# Editing a nanobody against a Megamonas restriction endonuclease

The target was a restriction endonuclease from Megamonas, possibly a single domain of it.

Target sequence: MKTYIECKYWNSNKTIGREEIQKLAGAAMMDGVKNAIFITTSTYNENAFETARALNKNGFNINLWTTKDLLAFINK

Starting nanobody, numbered sequentially along the chain: QVQLQESGGGLVQAGGSLRLSCAASGSISSNFILGWYRQAPGKQRELVAVIIGGLTLYADSVKGRFTISRDNAKNTVYLQMDSLRPEDTAVYYCNAKNVGDPSRDYWGQGTQVTVSS

A model of the two together, with the target as the first chain:
Amino acid sequence: MKTYIECKYWNSNKTIGREEIQKLAGAAMMDGVKNAIFITTSTYNENAFETARALNKNGFNINLWTTKDLLAFINK
Amino acid sequence: QVQLQESGGGLVQAGGSLRLSCAASGSISSNFILGWYRQAPGKQRELVAVIIGGLTLYADSVKGRFTISRDNAKNTVYLQMDSLRPEDTAVYYCNAKNVGDPSRDYWGQGTQVTVSS
Repeated sequence: MKTYIECKYWNSNKTIGREEIQKLAGAAMMDGVKNAIFITTSTYNENAFETARALNKNGFNINLWTTKDLLAFINK
Repeated sequence: QVQLQESGGGLVQAGGSLRLSCAASGSISSNFILGWYRQAPGKQRELVAVIIGGLTLYADSVKGRFTISRDNAKNTVYLQMDSLRPEDTAVYYCNAKNVGDPSRDYWGQGTQVTVSS
């Protein structure tokens, strides 16, 4: 199954929360995408992670990455 | 299959500029992390810059001097190198890594950049 990447760049002082994850998941669903990696240059709060986990219990495969996760991936 | 070919390397005086190009053949999608790496004699290959979607990252040693960019119509990745220093001397490699298939990296053959003092 293909993995689609949604790259989002946010202002450096803005933490990504539940509402942004819900918006991105909705857009992904409209495109028929269930497997996604969202990448931000900022951070996620716990509500964003909780939202991703809830979506993942319901047939999605959503991964929330910061730039640290991106760097870990490319250094493998 | 993806094949990568670098160009634009050469000899340049310190303080000068070079623009490296990496032409890709084959399918490159938004799932690919595209990047430039470099390897100086006797050192490990190191990350210089990556681009995925609209997100870019740079090694601290090149921030503010180097710029990675992508032209999707030409299937080409660029590295603009300004304010070059002798320590930037290295072979520069283009890399494409598919996030959906992390076991497959694609590397170019490399292009030599030599910065004289």

All structures and binding effects described here were computed, not measured.

## Round 1

The edits p.Ser30Phe/p.Asn31Phe/p.Pro102Glu were predicted to weaken binding relative to the starting design, the initial reference. In CDR1, Asn31 had hydrogen-bonded to the backbone of target Ile5. Phe31 lay against target Tyr4 and Ile5, but its ring could not supply that bond. Phe30 found no lasting partner, and Glu102 in CDR3 gave up proline's contact with target Phe73.

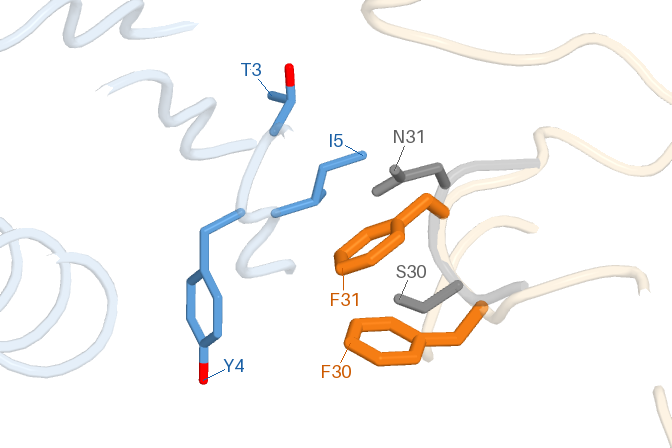
Binder edits p.Asn31Phe/p.Ser30Phe, with old side chains in gray, new ones in orange and target Thr3, Tyr4 and Ile5 in blue. In every panel, a dashed line is a polar contact in that particular model; the text goes by what most predictions agree on, which may be fewer bonds.

## Round 2

With p.Asn31Tyr/p.Ile52Phe/p.Leu57Tyr/p.Pro102Phe, the modelled interaction got much weaker, and no reliable binding arrangement emerged. In the reference's CDR2, Ile52 rested on target strand residues Ile5 and Ile39, and Leu57 on target helix residues Thr67, Leu70 and Leu71. The aromatic replacements may have crowded these surfaces.

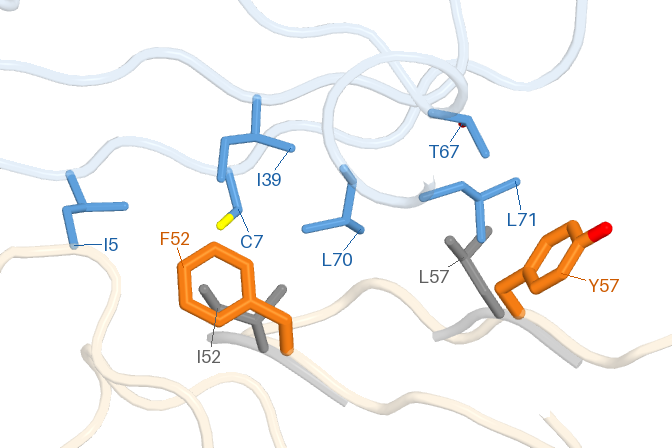
Binder edits p.Ile52Phe/p.Leu57Tyr beside target Ile5, Ile39, Thr67, Leu70 and Leu71.

## Round 3

The combination p.Asn31Tyr/p.Ile33Pro/p.Ile52Gln/p.Gly53Ser was predicted to diminish binding sharply. The variant could not be placed with confidence. Binder Ile33 had covered target Leu70, Phe73 and Ile74, so proline there and polar glutamine at 52 plausibly disturbed hydrophobic contacts on both helix and strands.

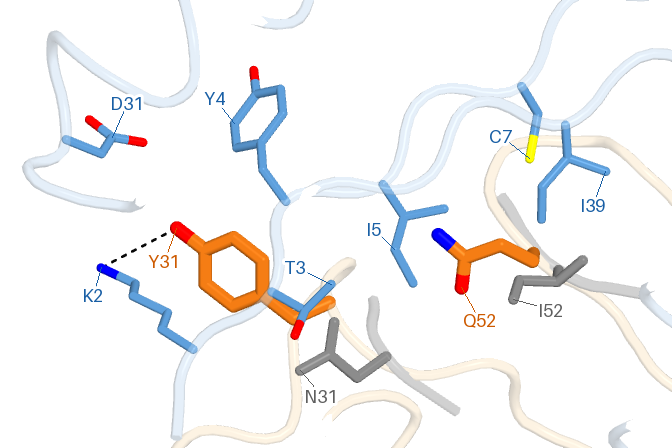
Binder edits p.Asn31Tyr/p.Ile52Gln near target Thr3, Tyr4, Ile5, Cys7 and Ile39.

## Round 4

Predicted binding fell steeply with p.Gly53Thr/p.Leu55Glu/p.Leu57Gly/p.Pro102Leu, and the complex had no dependable geometry. Binder Leu55 had touched target Ile39 and Thr41. Putting a charge there while deleting the helix-facing side chain at 57 may have stripped CDR2 of too much nonpolar surface.

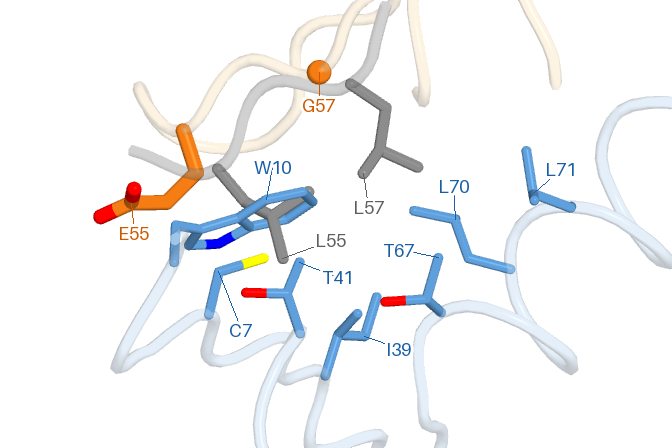
Binder edits p.Leu55Glu/p.Leu57Gly with target Ile39, Thr41, Thr67, Leu70 and Leu71.

## Round 5

The edits p.Ile52Met/p.Gly53Leu/p.Pro102Tyr were predicted to weaken binding greatly. Yet binder Met52 still met target Ile5 and Ile39, Leu53 reached target Ile5 and Cys7, and Tyr102 stayed on target Phe73. Binder Lys97 even gained a hydrogen bond to the backbone of target Ile74. The contacts did not explain the loss.

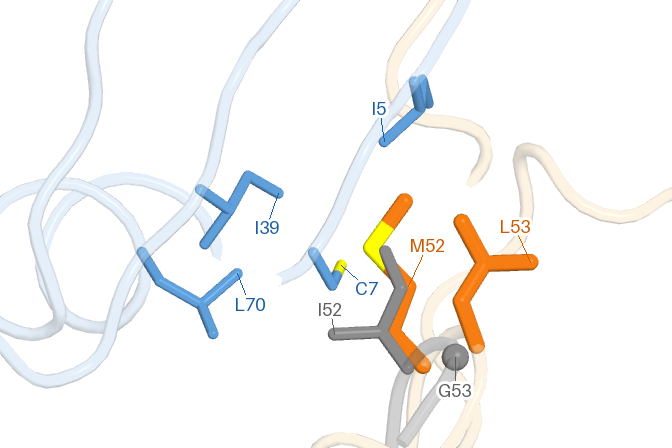
Binder edits p.Ile52Met/p.Gly53Leu against target Ile5, Cys7 and Ile39.

## Round 6

On its own, p.Lys97Tyr made the modelled interaction far weaker. This CDR3 lysine had lain across target Phe73 and Ile74, whereas tyrosine reached only Phe73. Binder Tyr37 gained a hydrogen bond to the target Ile74 backbone, but binder Ile33, Leu55 and Pro102 lost target Leu70, Thr41 and Phe73, respectively. A rigid ring apparently fitted less well than lysine's flexible chain and shifted the wider interface.

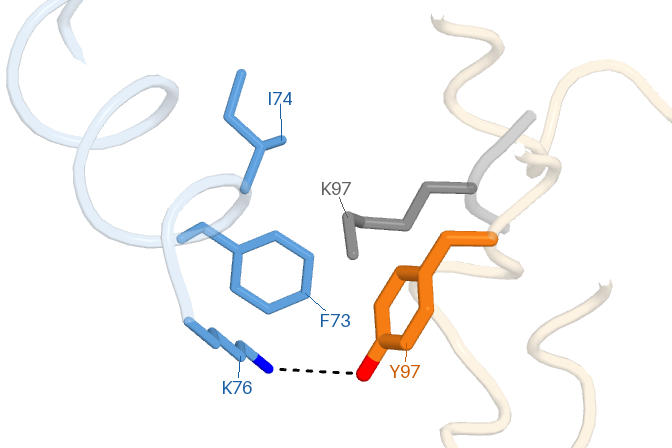
Binder edit p.Lys97Tyr beside target Phe73, Ile74 and Lys76.

## Round 7

The single edit p.Val99Lys was predicted to diminish binding severely. Binder Val99 in CDR3 had sat against target Ile5 and Phe73, and the variant had no credible placement. A long, charged side chain probably could not be accommodated between these hydrophobic residues.

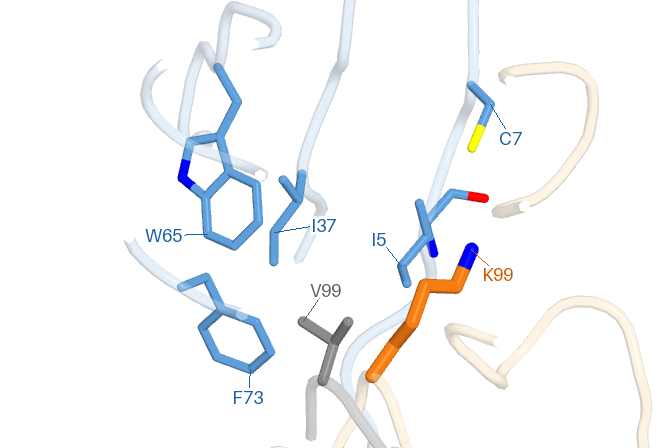
Binder edit p.Val99Lys, laid onto the reference's pose, among target Ile5, Ile37, Trp65 and Phe73.

## Round 8

A much weaker modelled interaction followed p.Ile33Leu/p.Ile52Tyr/p.Leu57Tyr/p.Gly100Gln. Binder Gly100 had only grazed target Thr3, but the other edits replaced central aliphatic contacts. As in round 2, rings at both 52 and 57 accompanied an unresolved binding arrangement, suggesting crowding without proving it.

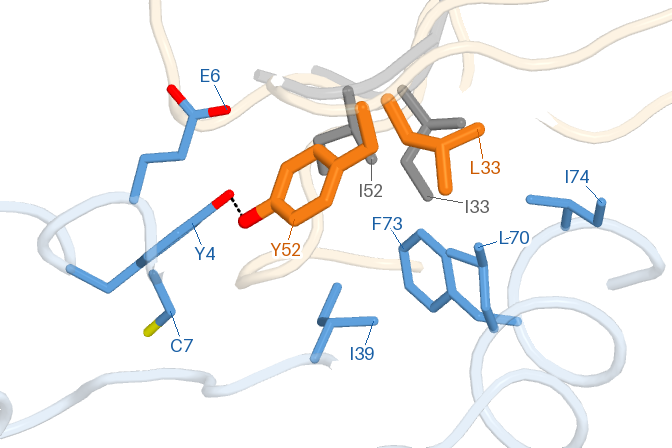
Binder edits p.Ile52Tyr/p.Ile33Leu near target Cys7, Ile39, Leu70, Phe73 and Ile74.

## Round 9

The set p.Ile33Phe/p.Gly53Phe/p.Leu55Trp/p.Lys97Tyr was predicted to weaken binding drastically. No trustworthy complex was obtained. Tyrosine at binder position 97 had already been costly alone, so the effect of the rings at 33, 53 and 55 could not be judged.

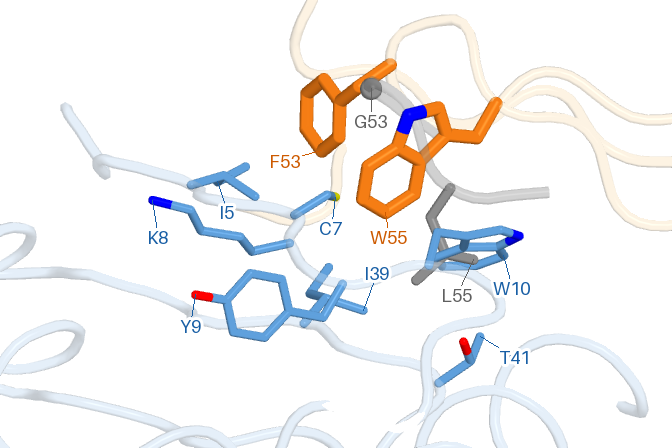
Binder edits p.Leu55Trp/p.Gly53Phe with target Cys7, Tyr9, Trp10, Ile39 and Thr41.

## Round 10

The edit p.Ile52Asn was predicted to diminish binding. The binder residue left target Ile5 and Ile39 and touched Cys7 instead. An amide gives up bonds to water on entering a nonpolar site, and this one formed no hydrogen bond to the target in return, a likely reason for the decline.

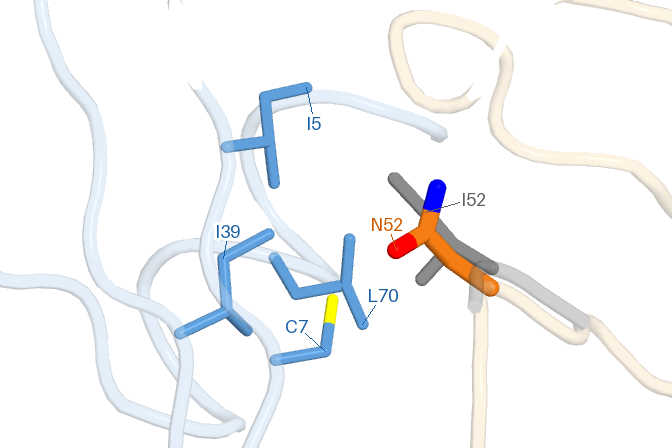
Binder edit p.Ile52Asn near target Ile5, Cys7 and Ile39.

## Round 11

Together, p.Val50Ala/p.Ile52Leu/p.Gly53Arg/p.Gly100Asp were predicted to boost binding, and this design became the reference. Where glycine had hardly reached target Cys7, binder Arg53 lay along Ile5 and Cys7 and hydrogen-bonded to the Ile5 backbone. Binder Asp100 met target Met1 and Lys2 and hydrogen-bonded to both the backbone and side chain of Thr3.

These additions plausibly outweighed the losses, although no edit was isolated. Binder Ala50 only brushed target Ile74, Leu52 traded target Ile5 and Ile39 for Cys7, and Val99 left target Phe73.

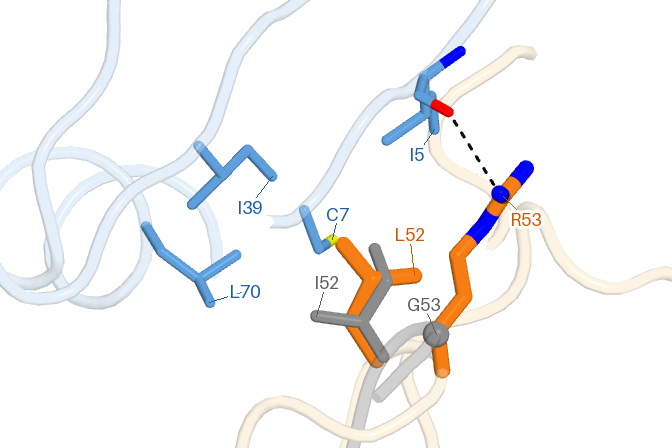
Binder edits p.Ile52Leu/p.Gly53Arg beside target Ile5, Cys7 and Ile39.

## Round 12

The modelled interaction got weaker with p.Asn31Phe/p.Leu52Val/p.Arg53Thr/p.Leu57Ile. Binder Ile57 preserved leucine's helix contacts, and Val52 moved to target Ile5 and Leu70. However, Thr53 lost arginine's bond to the target Ile5 backbone, and Phe31 lost asparagine's backbone partner, which in this reference was target Thr3. Nonpolar contact seemed a poor substitute for these hydrogen bonds.

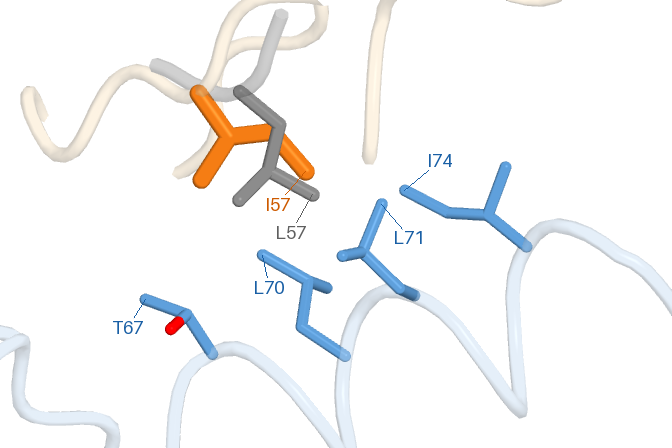
Binder edit p.Leu57Ile against target Thr67, Leu70 and Leu71.

## Round 13

The edits p.Leu57Asp/p.Asp100Glu/p.Pro102Lys were predicted to weaken binding substantially. Binder Asp57 lost target Leu70 and set a charge beside Leu71, probably an unfavorable pairing. Glu100 retained only the bond to the target Thr3 backbone, while Lys102 still touched target Phe73. Binder Asn31 also lost its hydrogen bond, and new framework contacts from Tyr37 and Leu47 evidently did not compensate.

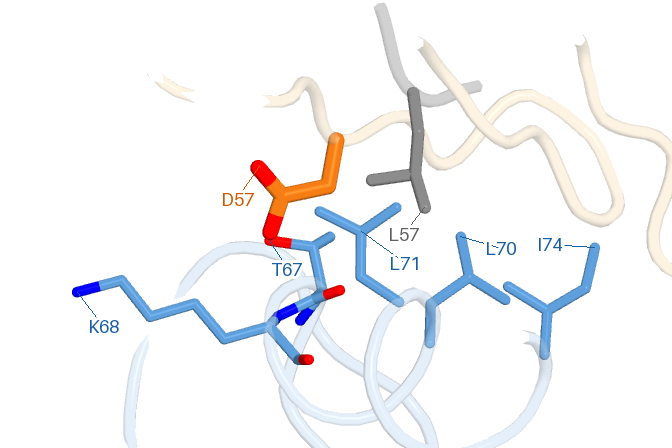
Binder edit p.Leu57Asp with target Thr67, Lys68, Leu70 and Leu71.

## Round 14

Introducing p.Arg53Glu/p.Gly54Met/p.Leu55Asn diminished predicted binding. Neither Glu53 nor Met54 held a stable contact with the target, and binder Asn55 exchanged target Tyr9, Ile39 and Thr41 for Cys7 and Trp10. Unlike arginine, glutamate cannot donate a side-chain hydrogen bond to a backbone carbonyl, so losing the link to target Ile5 was a plausible cause.

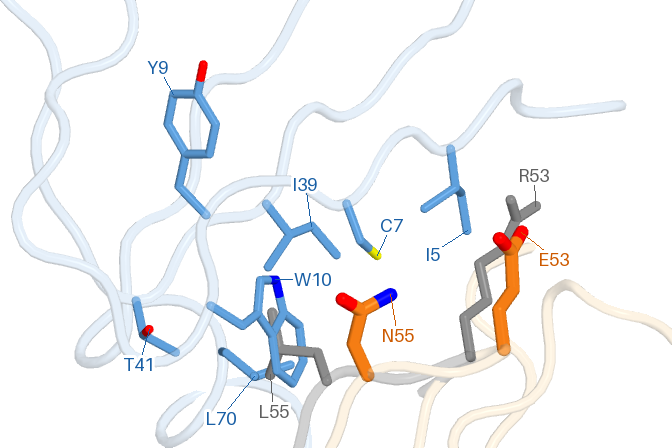
Binder edits p.Leu55Asn/p.Arg53Glu near target Ile5, Cys7, Tyr9, Trp10 and Ile39.

## Round 15

The combination p.Ala50Val/p.Leu55Asn/p.Asp100Glu was predicted to strengthen binding and was carried forward as the reference. Restored binder Val50 regained target Ile74. CDR2 shifted toward a target loop: Asn55 and Leu52 met Trp10, and the Thr56 backbone hydrogen-bonded to Asn11. Binder Glu100 kept the bond to the target Thr3 backbone, and Tyr37 bonded to the target Ile74 backbone. Meanwhile, binder Leu57 lost target Thr67 and Leu70, and Asn31 lost its hydrogen bond.

Asn55 and Glu100 had each appeared in a weaker design, so their value may have depended on the accompanying residues, here including Arg53 and Leu57.

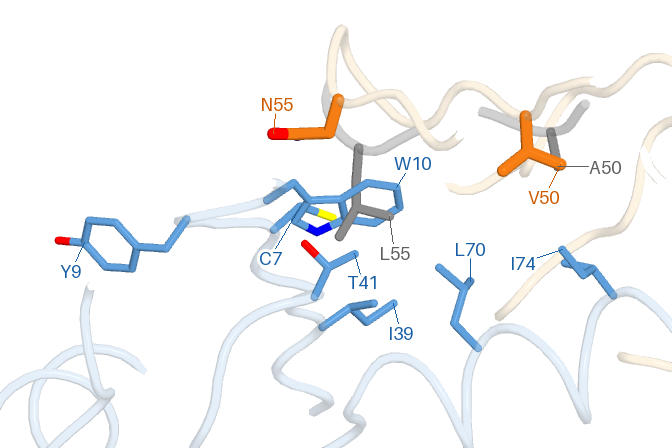
Binder edits p.Leu55Asn/p.Ala50Val with target Tyr9, Trp10, Ile39, Thr41 and Ile74.

## Round 16

With p.Arg104Leu alone, the modelled interaction got stronger, giving a new reference. Neither side chain at this CDR3 position made lasting contact with the target. Elsewhere, binder Lys97 gained a hydrogen bond to the target Phe73 backbone and Glu100 reached target Lys2, while binder Tyr37, Val50 and Lys97 parted from target Ile74. The effect was presumably indirect, perhaps through the shape or charge of CDR3.

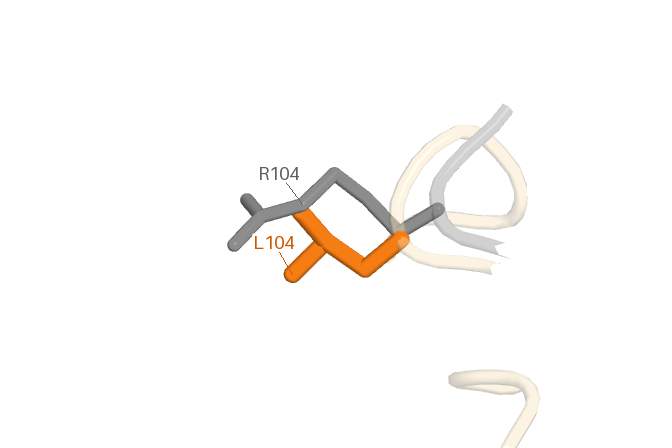
Binder edit p.Arg104Leu, with no target residue close enough to be drawn.

## Round 17

The edits p.Asn31Val/p.Ile33Tyr/p.Leu57Phe were predicted to diminish binding greatly. Binder Val31 stayed on target Ile5, and Phe57 extended from target Leu71 to Trp10 and Thr67. Binder Tyr33 kept target Ile74 but lost Phe73. That loss may have mattered, but with contacts also gained elsewhere, the size of the decline remained unexplained.

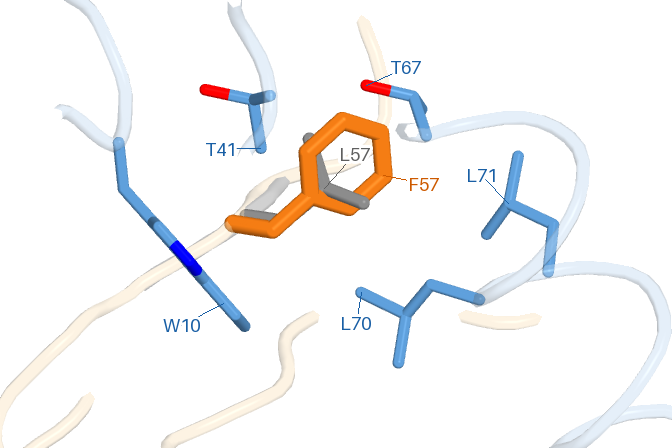
Binder edit p.Leu57Phe among target Trp10, Thr67, Leu70 and Leu71.

## The best design and what the target favors

The round 16 design was best overall, with a confidently modelled interface and much stronger predicted binding than the start. It carried p.Ile52Leu/p.Gly53Arg/p.Leu55Asn/p.Gly100Glu/p.Arg104Leu.

Its sequence: QVQLQESGGGLVQAGGSLRLSCAASGSISSNFILGWYRQAPGKQRELVAVILRGNTLYADSVKGRFTISRDNAKNTVYLQMDSLRPEDTAVYYCNAKNVEDPSLDYWGQGTQVTVSS

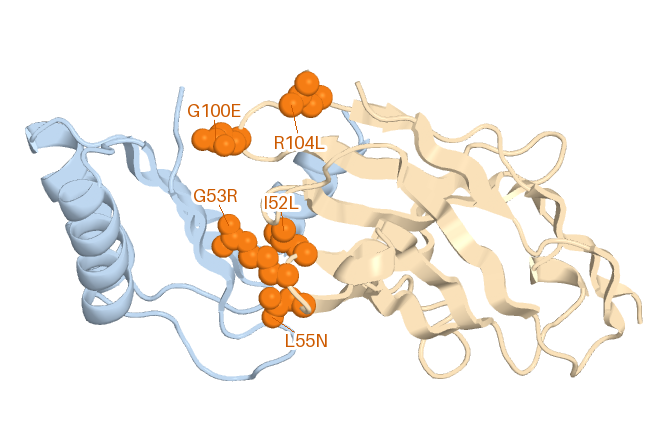
The whole final complex, with the target in pale blue, the binder in pale orange and side chains that differ from the start as orange spheres.

The predictions favored moderately sized nonpolar side chains on the target's hydrophobic face. Binder Ile33, Leu47, Leu57 and Pro102 covered the helix at Leu71, Phe73 and Ile74, with flexible Lys97 also bonding to the Phe73 backbone. Binder Val99 met target Ile5 and Trp65, and Leu52 met target Cys7 and Trp10.

Around this core, the predictions favored polar groups that reached the target backbone: binder Arg53 to Ile5, an acidic residue at 100 to Thr3, and the Thr56 main chain to Asn11. Binder Asn31 and Asn55 rested on target Ile5 and Trp10, respectively, and leucine was preferred to arginine at binder position 104, away from the interface.

The clearest binder edits to avoid, each weakening predicted binding alone, were tyrosine at 97, lysine at 99 and asparagine at 52. Aromatic rings at 31, 33, 52 or 57 and replacements of Arg53 also appeared only in weaker designs, though always alongside other edits.